Fitting a minibinder to a flavin reductase

The surface this binder covers is mostly one long helix near the end of the target chain, together with the tail that follows it and some neighboring loops and helices. The target is an NAD(P)H-dependent FMN reductase from Flavobacteriaceae, and the binder has 90 residues in three helices. All structures and changes in binding here are computed, not measured.

Target sequence: MKRIIAFTGSNNPVSINEKLIKYIIKEFPKSGIEFTDIKKYTLPIYSQEIEQKGIPNQAKELFQLLTTAEGFILASPEHNGLPSAFLKNTIDWLSRIDQRFLGDKPILLLSTSPGATGGNTHLEILANLVQRWGGQLVGRFSLGSFQQNFNDDINSLNNSKDEESLKKLVIDLLSKQSVDKNENKDEVKDGSTSSSGYGKIKTTLNTPHAEYSTINEKEKEHRKEQLHGTLRREARTETLMNEIVSRYKNKGFL

Starting binder: NPQMDKIADLMIDLLDQLMLMVGDYEEVEGEEKEKGKKKAKDLEDLRDELKDAAKKFISYKKKGEKKKAKDALEDFIDAFQKNYNKILDQ

A model of the two together, with the target as the first chain:
Amino acid sequence: MKRIIAFTGSNNPVSINEKLIKYIIKEFPKSGIEFTDIKKYTLPIYSQEIEQKGIPNQAKELFQLLTTAEGFILASPEHNGLPSAFLKNTIDWLSRIDQRFLGDKPILLLSTSPGATGGNTHLEILANLVQRWGGQLVGRFSLGSFQQNFNDDINSLNNSKDEESLKKLVIDLLSKQSVDKNENKDEVKDGSTSSSGYGKIKTTLNTPHAEYSTINEKEKEHRKEQLHGTLRREARTETLMNEIVSRYKNKGFL
Amino acid sequence: NPQMDKIADLMIDLLDQLMLMVGDYEEVEGEEKEKGKKKAKDLEDLRDELKDAAKKFISYKKKGEKKKAKDALEDFIDAFQKNYNKILDQ
């Protein structure tokens, strides 16, 4: 499973940009999208003097974490028409380790705010800059008027067009990760499956029969465990509905 | 109303379980892949219908509109009961 690191440019403990990331994770289960709280990487304000004494270990740790990703989602708050000082400082330190710290990976840029534009102005600035940092921009999305357009009770967008637009960009991010491996050959092509690496078939033909049987038994056992997990989830879902119905029929409802 | 608050929590949990099931069926490979993709799509369509009903229930609950909240809850239950097992049995 390919790793997508989703993070916010906010150091605020309560972040509406984080809620937008959490919405995406819920809508794309098992996609490999993981929230990373980068507030844990405490970095001094960048200065040449500090760098001369050594790059902070937490900047190196964050950089190392970012190298494990096959793609990124950045939900960035707008501060005074710009990215936050927190995000800017983090970028400053990462760029001292590797100017292309996003590793030529796809990135989706998001922003939301209480204001009508949702931080769109600063998002345009970021969109023009991520290539310098090794990001392949997939697209950008801003959600204005957060309180009217995001339902905190159910953790969802209120408008189906906003949902459609955002989900399409996430699908493009996930597909570009796979398609970029295939499309390195030709973007005009229909996305060849040659990245499958069928050279393994040749190796398999030379393997003793007992090894083939052992491999197949492990695969069958793994699929059994997945089926049992799915059936348990189906039963849990019915249990939840039964409890809803039971409470609805209790006289305390009315 | 404590019962309405608990029902809202249960609705949210149920919606989350349905999306995890969508992911389960999207992972199906081999001969059952197309069947899994159809179940995943149908489950997500059901979840979206249920999500709309849950939003209405929570909104009417907050406004104190008990009859409208009851109607939204009944829509939620009805949509699930009509479709869930049909989707799983296809």

Binder helices 1 and 3 lie along the target's long helix and tail, from T230 to L254. Helix 2 faces the target loop around I154. Each design mutates the baseline, the best binder so far.

Problem: Is predicted binding lower or higher after F57M/I58R?

Solution: Lower. Binder F57 only grazes target F253, and I58 rests against target D153. Neither replacement holds a contact, even though arginine could pair with that aspartate. The binder also moves, and its D24 loses a salt bridge to target K30.

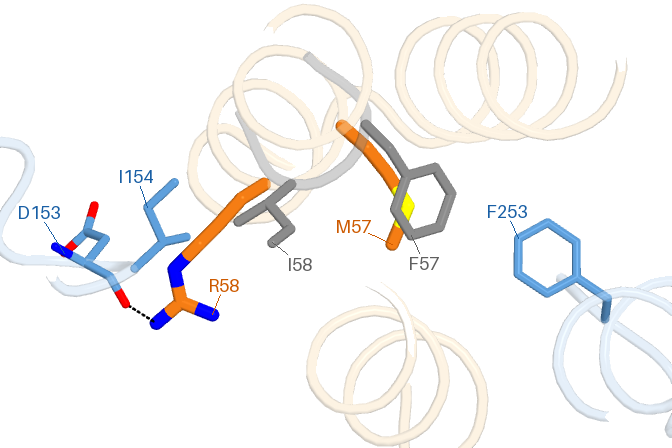
F57M/I58R near target D153, I154 and F253, with old side chains gray, new ones orange and target residues blue. Dashes in these pictures mark polar contacts in a single prediction; a bond that most other predictions lack is treated as absent in the text.

Problem: How does I58K/L73F fare against the baseline?

Solution: It fares far worse in the prediction. Binder K58 still touches target D153, but the K62 salt bridge to it disappears. Binder F73 keeps target Y248 and trades F253 for I244, while binder N1 loses its hydrogen bond to the F253 backbone. The larger ring may unsettle the tail, though either mutation could be responsible.

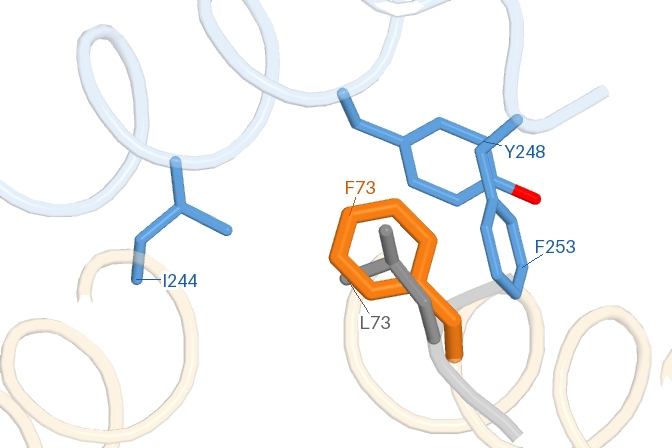
L73F with target I244, Y248 and F253.

Problem: Does K51Y/L88P compromise recognition of the target?

Solution: Yes, modelled recognition suffers. Binder Y51 keeps the hydrogen bond to target S156 but, lacking a charge, gives up the salt bridge to E163. Proline, a poor helix former, loses the contact binder L88 makes with target E234. Both losses could matter.

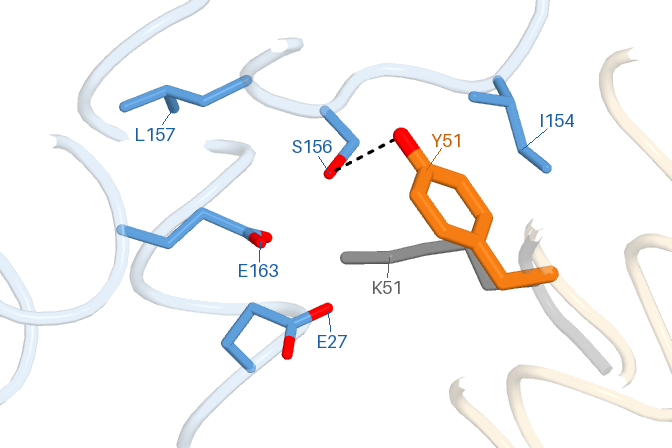
K51Y with target E27, I154, S156, L157 and E163.

Problem: Does the binder bind better with K6M/G23A/I77M?

Solution: Yes, it is predicted to bind better. Binder M6 lies against target R247 as lysine does, without bringing a like charge. Binder A23 settles against target K30, which glycine hardly reaches, and alanine generally steadies a helix. Binder M77 stays on target I244, V245 and Y248. The credit cannot be divided, and all three mutations enter the baseline.

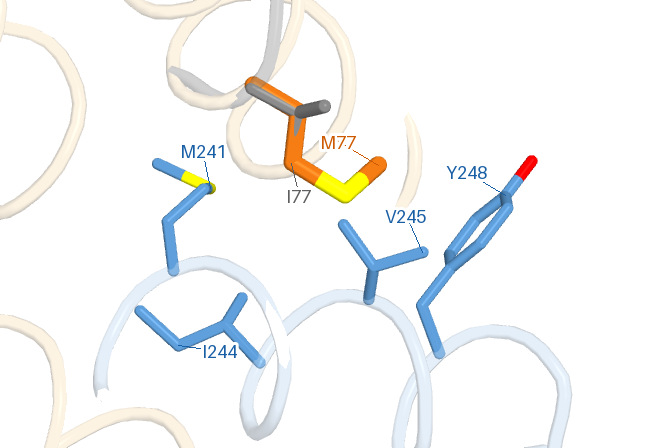
I77M with target M241, I244, V245 and Y248.

Problem: Does Q17M/M21L strengthen binding?

Solution: Yes, computed binding strengthens. Binder Q17 touches target R236, whereas M17 also spans R233 and T237. Binder L21 keeps methionine's contacts with target R233 and E234. Arginine and glutamate have hydrocarbon stems beneath their charged tips, which may explain why nonpolar partners suit them. Both mutations carry forward.

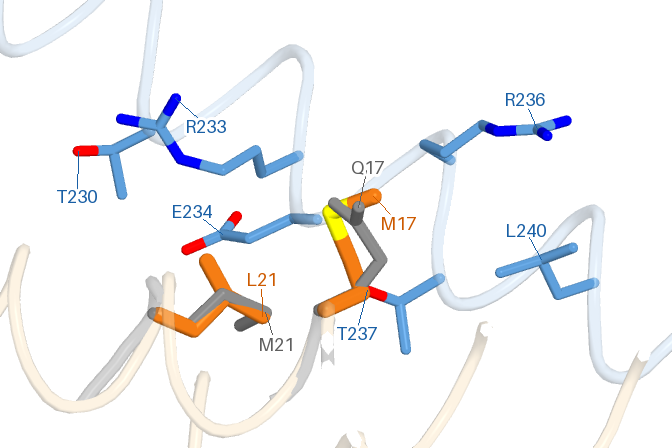
Q17M/M21L with target T230, R233, E234, R236, T237 and L240.

Problem: How does L14Y/D24N/I58V change binding?

Solution: It sharply erodes predicted binding. Binder Y14 meets the same target T237, L240 and M241 as leucine, but with more bulk. Neutral N24 reduces the binder's salt bridges with target K30 and R233 to hydrogen bonds. V58 still touches target D153, so crowding at 14 or lost charge at 24 seems the likelier cause.

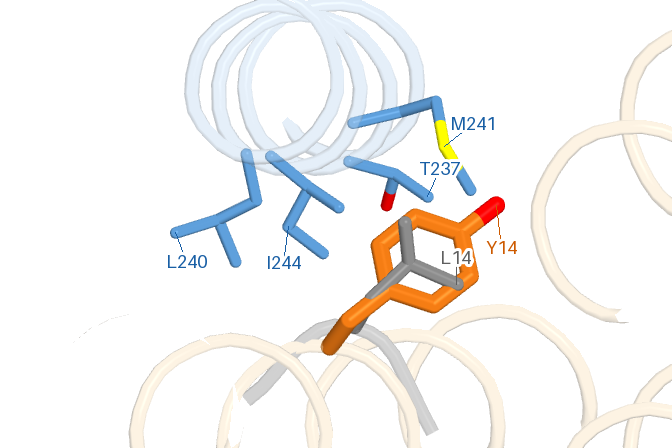
L14Y with target T237, L240, M241 and I244.

Problem: Is modelled binding lower or higher after L21Q/K51E/K70N?

Solution: Much lower. Binder Q21 adds a hydrogen bond to target T237, but E51 loses both S156 and E163, plausibly repelled by the latter. The shorter binder N70 no longer reaches target Y248. The whole binder repositions, and its N1 and Q3 let go of target F253.

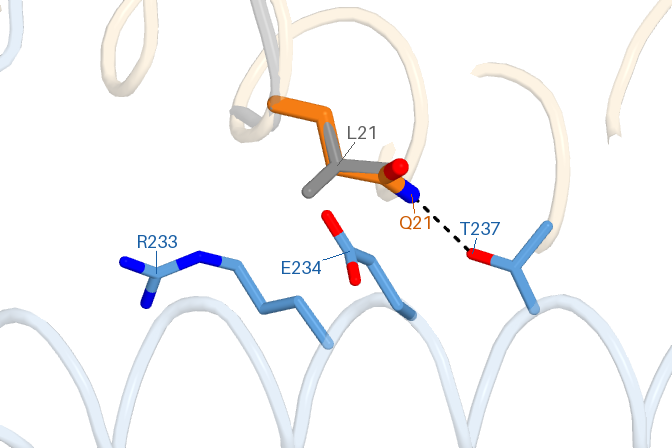
L21Q with target R233, E234 and T237, the old binder overlaid on the new pose.

Problem: How does K55F compare with the baseline?

Solution: It fares worse in the model. Binder K55 lies along target I154 and hydrogen bonds to the L157 backbone. Phenylalanine cannot make that bond and touches target N151 instead, while binder L15 also loses I154. This loop appears to prefer a flexible chain with a polar tip.

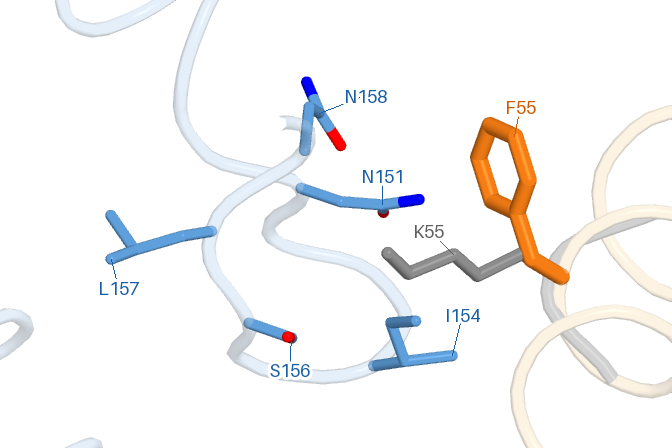
K55F with target N151, I154, S156, L157 and N158.

Problem: Does L10A compromise recognition?

Solution: No, predicted recognition is essentially unaffected. Binder L10 touches target E243 and I244, and alanine keeps only I244. Binder F76 now reaches I244 too, perhaps compensating. With no clear gain, the baseline keeps leucine.

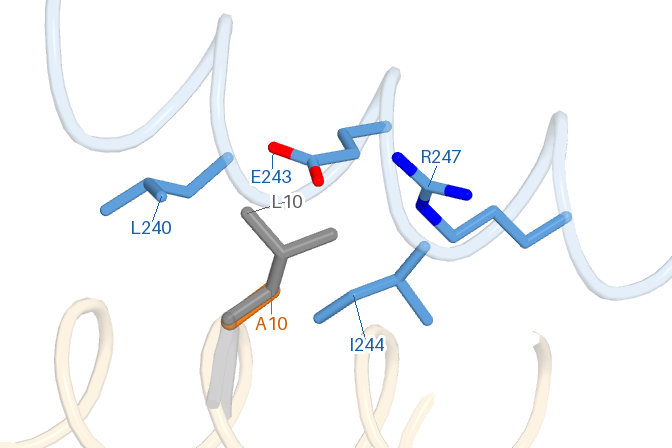
L10A with target L240, E243, I244 and R247.

Problem: Does the binder bind better with L10A/D13E/M77I?

Solution: No, computed binding is about the same. Binder A10 behaves as before, and E13 keeps target L240 while adding a salt bridge to R236. Binder I77 retains target I244, V245 and Y248 but drops M241. The new bridge brings no net gain, and either hydrophobic residue seems acceptable at 77. The baseline stands.

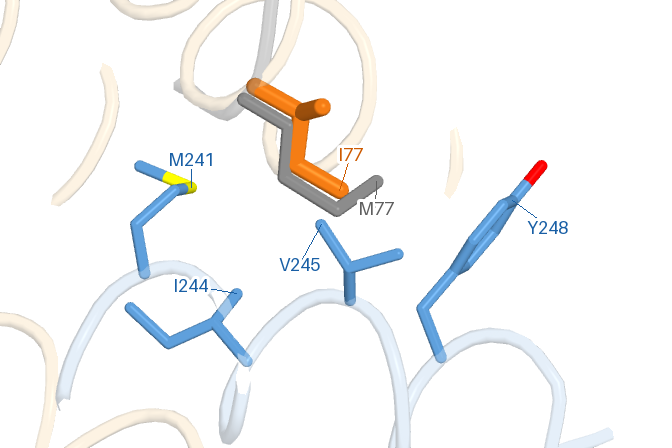
M77I with target M241, I244, V245 and Y248.

Problem: Does A54I strengthen binding?

Solution: No, predicted binding stays about level. Despite its size, isoleucine at binder position 54 only brushes target I154, just as alanine does. Binder K51 gains contact with I154 while L15 loses it. The extra bulk seems to find nothing useful to fill, and A54 stays.

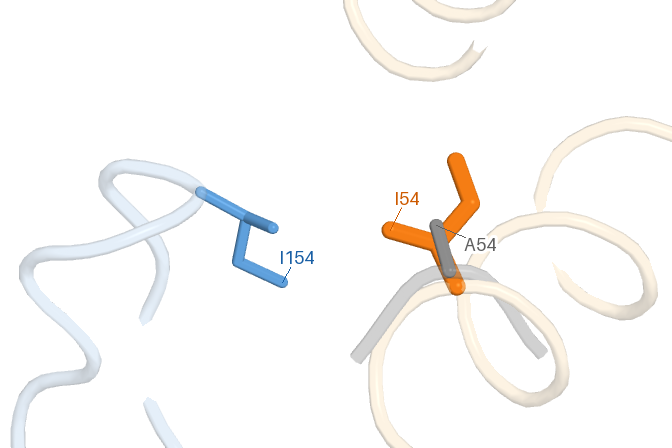
A54I with target I154.

Problem: How does Q3E/K62V change binding?

Solution: It greatly weakens modelled binding. Binder Q3 hydrogen bonds to target R247 and nestles against N250 and F253. Glutamate forms a salt bridge with R247 but abandons the other two. Valine loses the binder's K62 salt bridge to target D153 and touches nothing steadily. The new charge pair apparently cannot cover these losses.

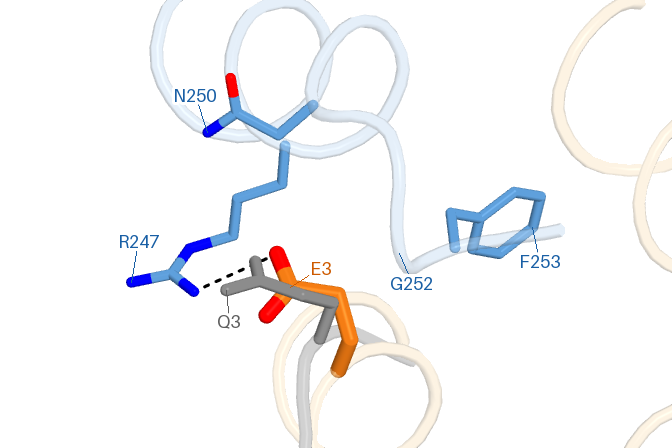
Q3E with target R247, N250, G252 and F253.

Problem: Is predicted binding lower or higher after K51R?

Solution: Higher. Binder K51 pairs with target E163 and hydrogen bonds to S156. Arginine bridges both target E27 and E163 while lying against I154 and S156, and binder K55 now supplies the hydrogen bond to S156. The broad, charged tip probably suits this acidic patch, consistent with the poorer designs carrying tyrosine or glutamate here. R51 joins the baseline.

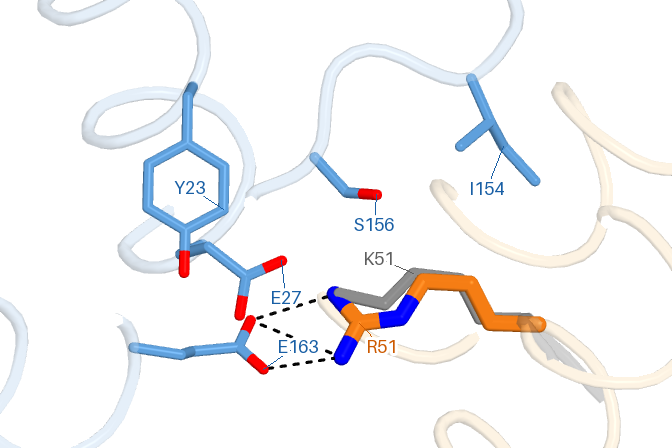
K51R with target Y23, E27, I154, S156 and E163.

Problem: How does D13Q/A23Q fare against the baseline?

Solution: It is predicted to fare worse. Binder Q13 touches target L240 as aspartate does, but removes a negative charge near R236. Binder Q23 keeps target P29 and loses K30. Alanine may fit that spot more snugly, though these small contact changes do not settle the cause.

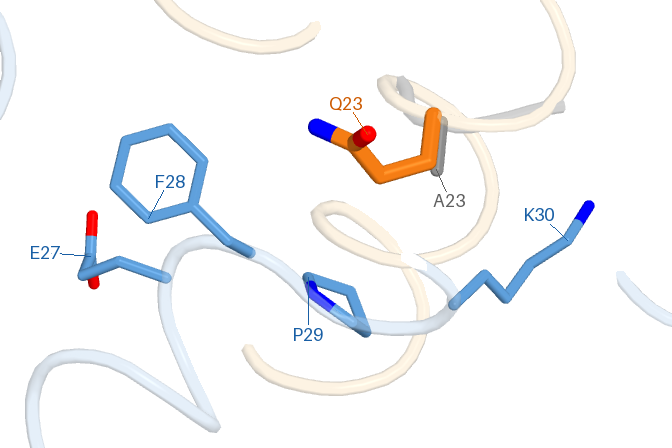
A23Q with target E27, F28, P29 and K30.

Problem: Does D24S/E27Q/L73E compromise recognition?

Solution: Yes, severely, according to the prediction. Binder S24 keeps only a hydrogen bond to target K30, losing the salt bridges to K30 and R233. Binder Q27 gives up its own K30 bridge and its bond to target Q226. Binder E73 leaves target Y248 and F253, unlikely partners for an acid. The binder slides to a different position, probably because both charge pairing and nonpolar packing are disrupted.

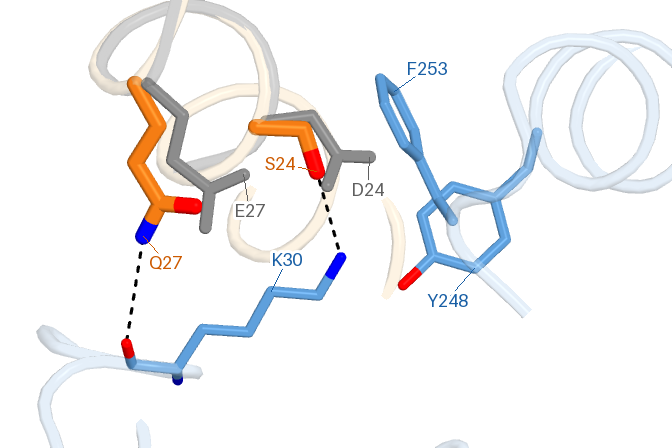
D24S/E27Q with target K30, Y248 and F253, the old binder overlaid on the new pose.

Problem: Does the binder bind better with I58V/Y84H?

Solution: No, expected binding is about the same. Binder V58 keeps target D153. Binder Y84 hydrogen bonds to the target E234 backbone and touches T237 and E238, whereas histidine simply bonds to T237. Neither mutation is kept, but their tolerance suggests that I58V is not the main problem in L14Y/D24N/I58V.

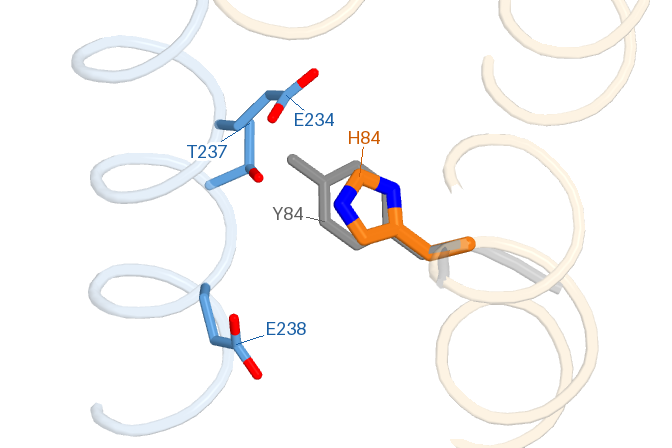
Y84H with target E234, T237 and E238.

The best design is K6M/Q17M/M21L/G23A/K51R/I77M. It is predicted to bind far better than the start, and its modelled interface is a confident one.

Final binder: NPQMDMIADLMIDLLDMLMLLVADYEEVEGEEKEKGKKKAKDLEDLRDELRDAAKKFISYKKKGEKKKAKDALEDFMDAFQKNYNKILDQ

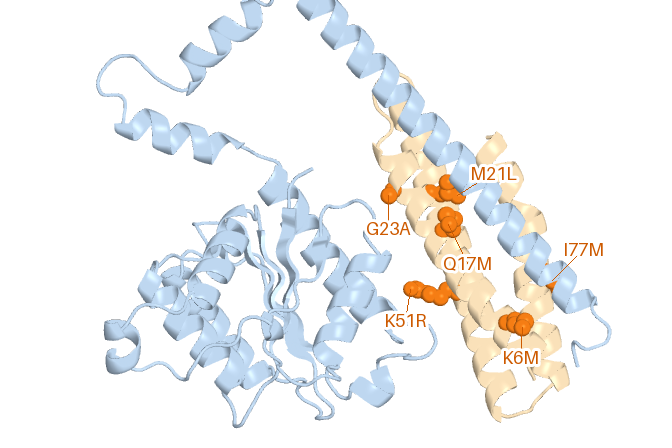
The final complex, with the target pale blue, the binder pale orange and side chains that differ from the start as orange spheres.

Along the target's long helix and tail, the predictions favor nonpolar coverage. Binder M17 and L21 lie across the stretch from target R233 to T237. Binder L14, F76, M77 and F80 cover the region around target M241, while I7 and L73 meet F253, supported by glutamine at 3 and methionine at 6. Binder positions 10, 54 and 84 appear more forgiving.

Around that core, the predictions favor matched charges: acids at binder 24 and 27 for target K30, with D24 also serving R233, and a small alanine beside them at 23. Helix 2 does best with arginine at 51 for target E27 and E163, lysine at 55 for the I154 loop, and lysine at 62 for D153.

The changes to avoid are removing those charges, putting aromatic rings at binder 14, 55 or 73, and introducing an acid at 3 or 73 or a base at 58. Of these, only K55F is tested alone, so the rest are warnings drawn from combinations. An added salt bridge or hydrogen bond is not enough by itself to promise better predicted binding.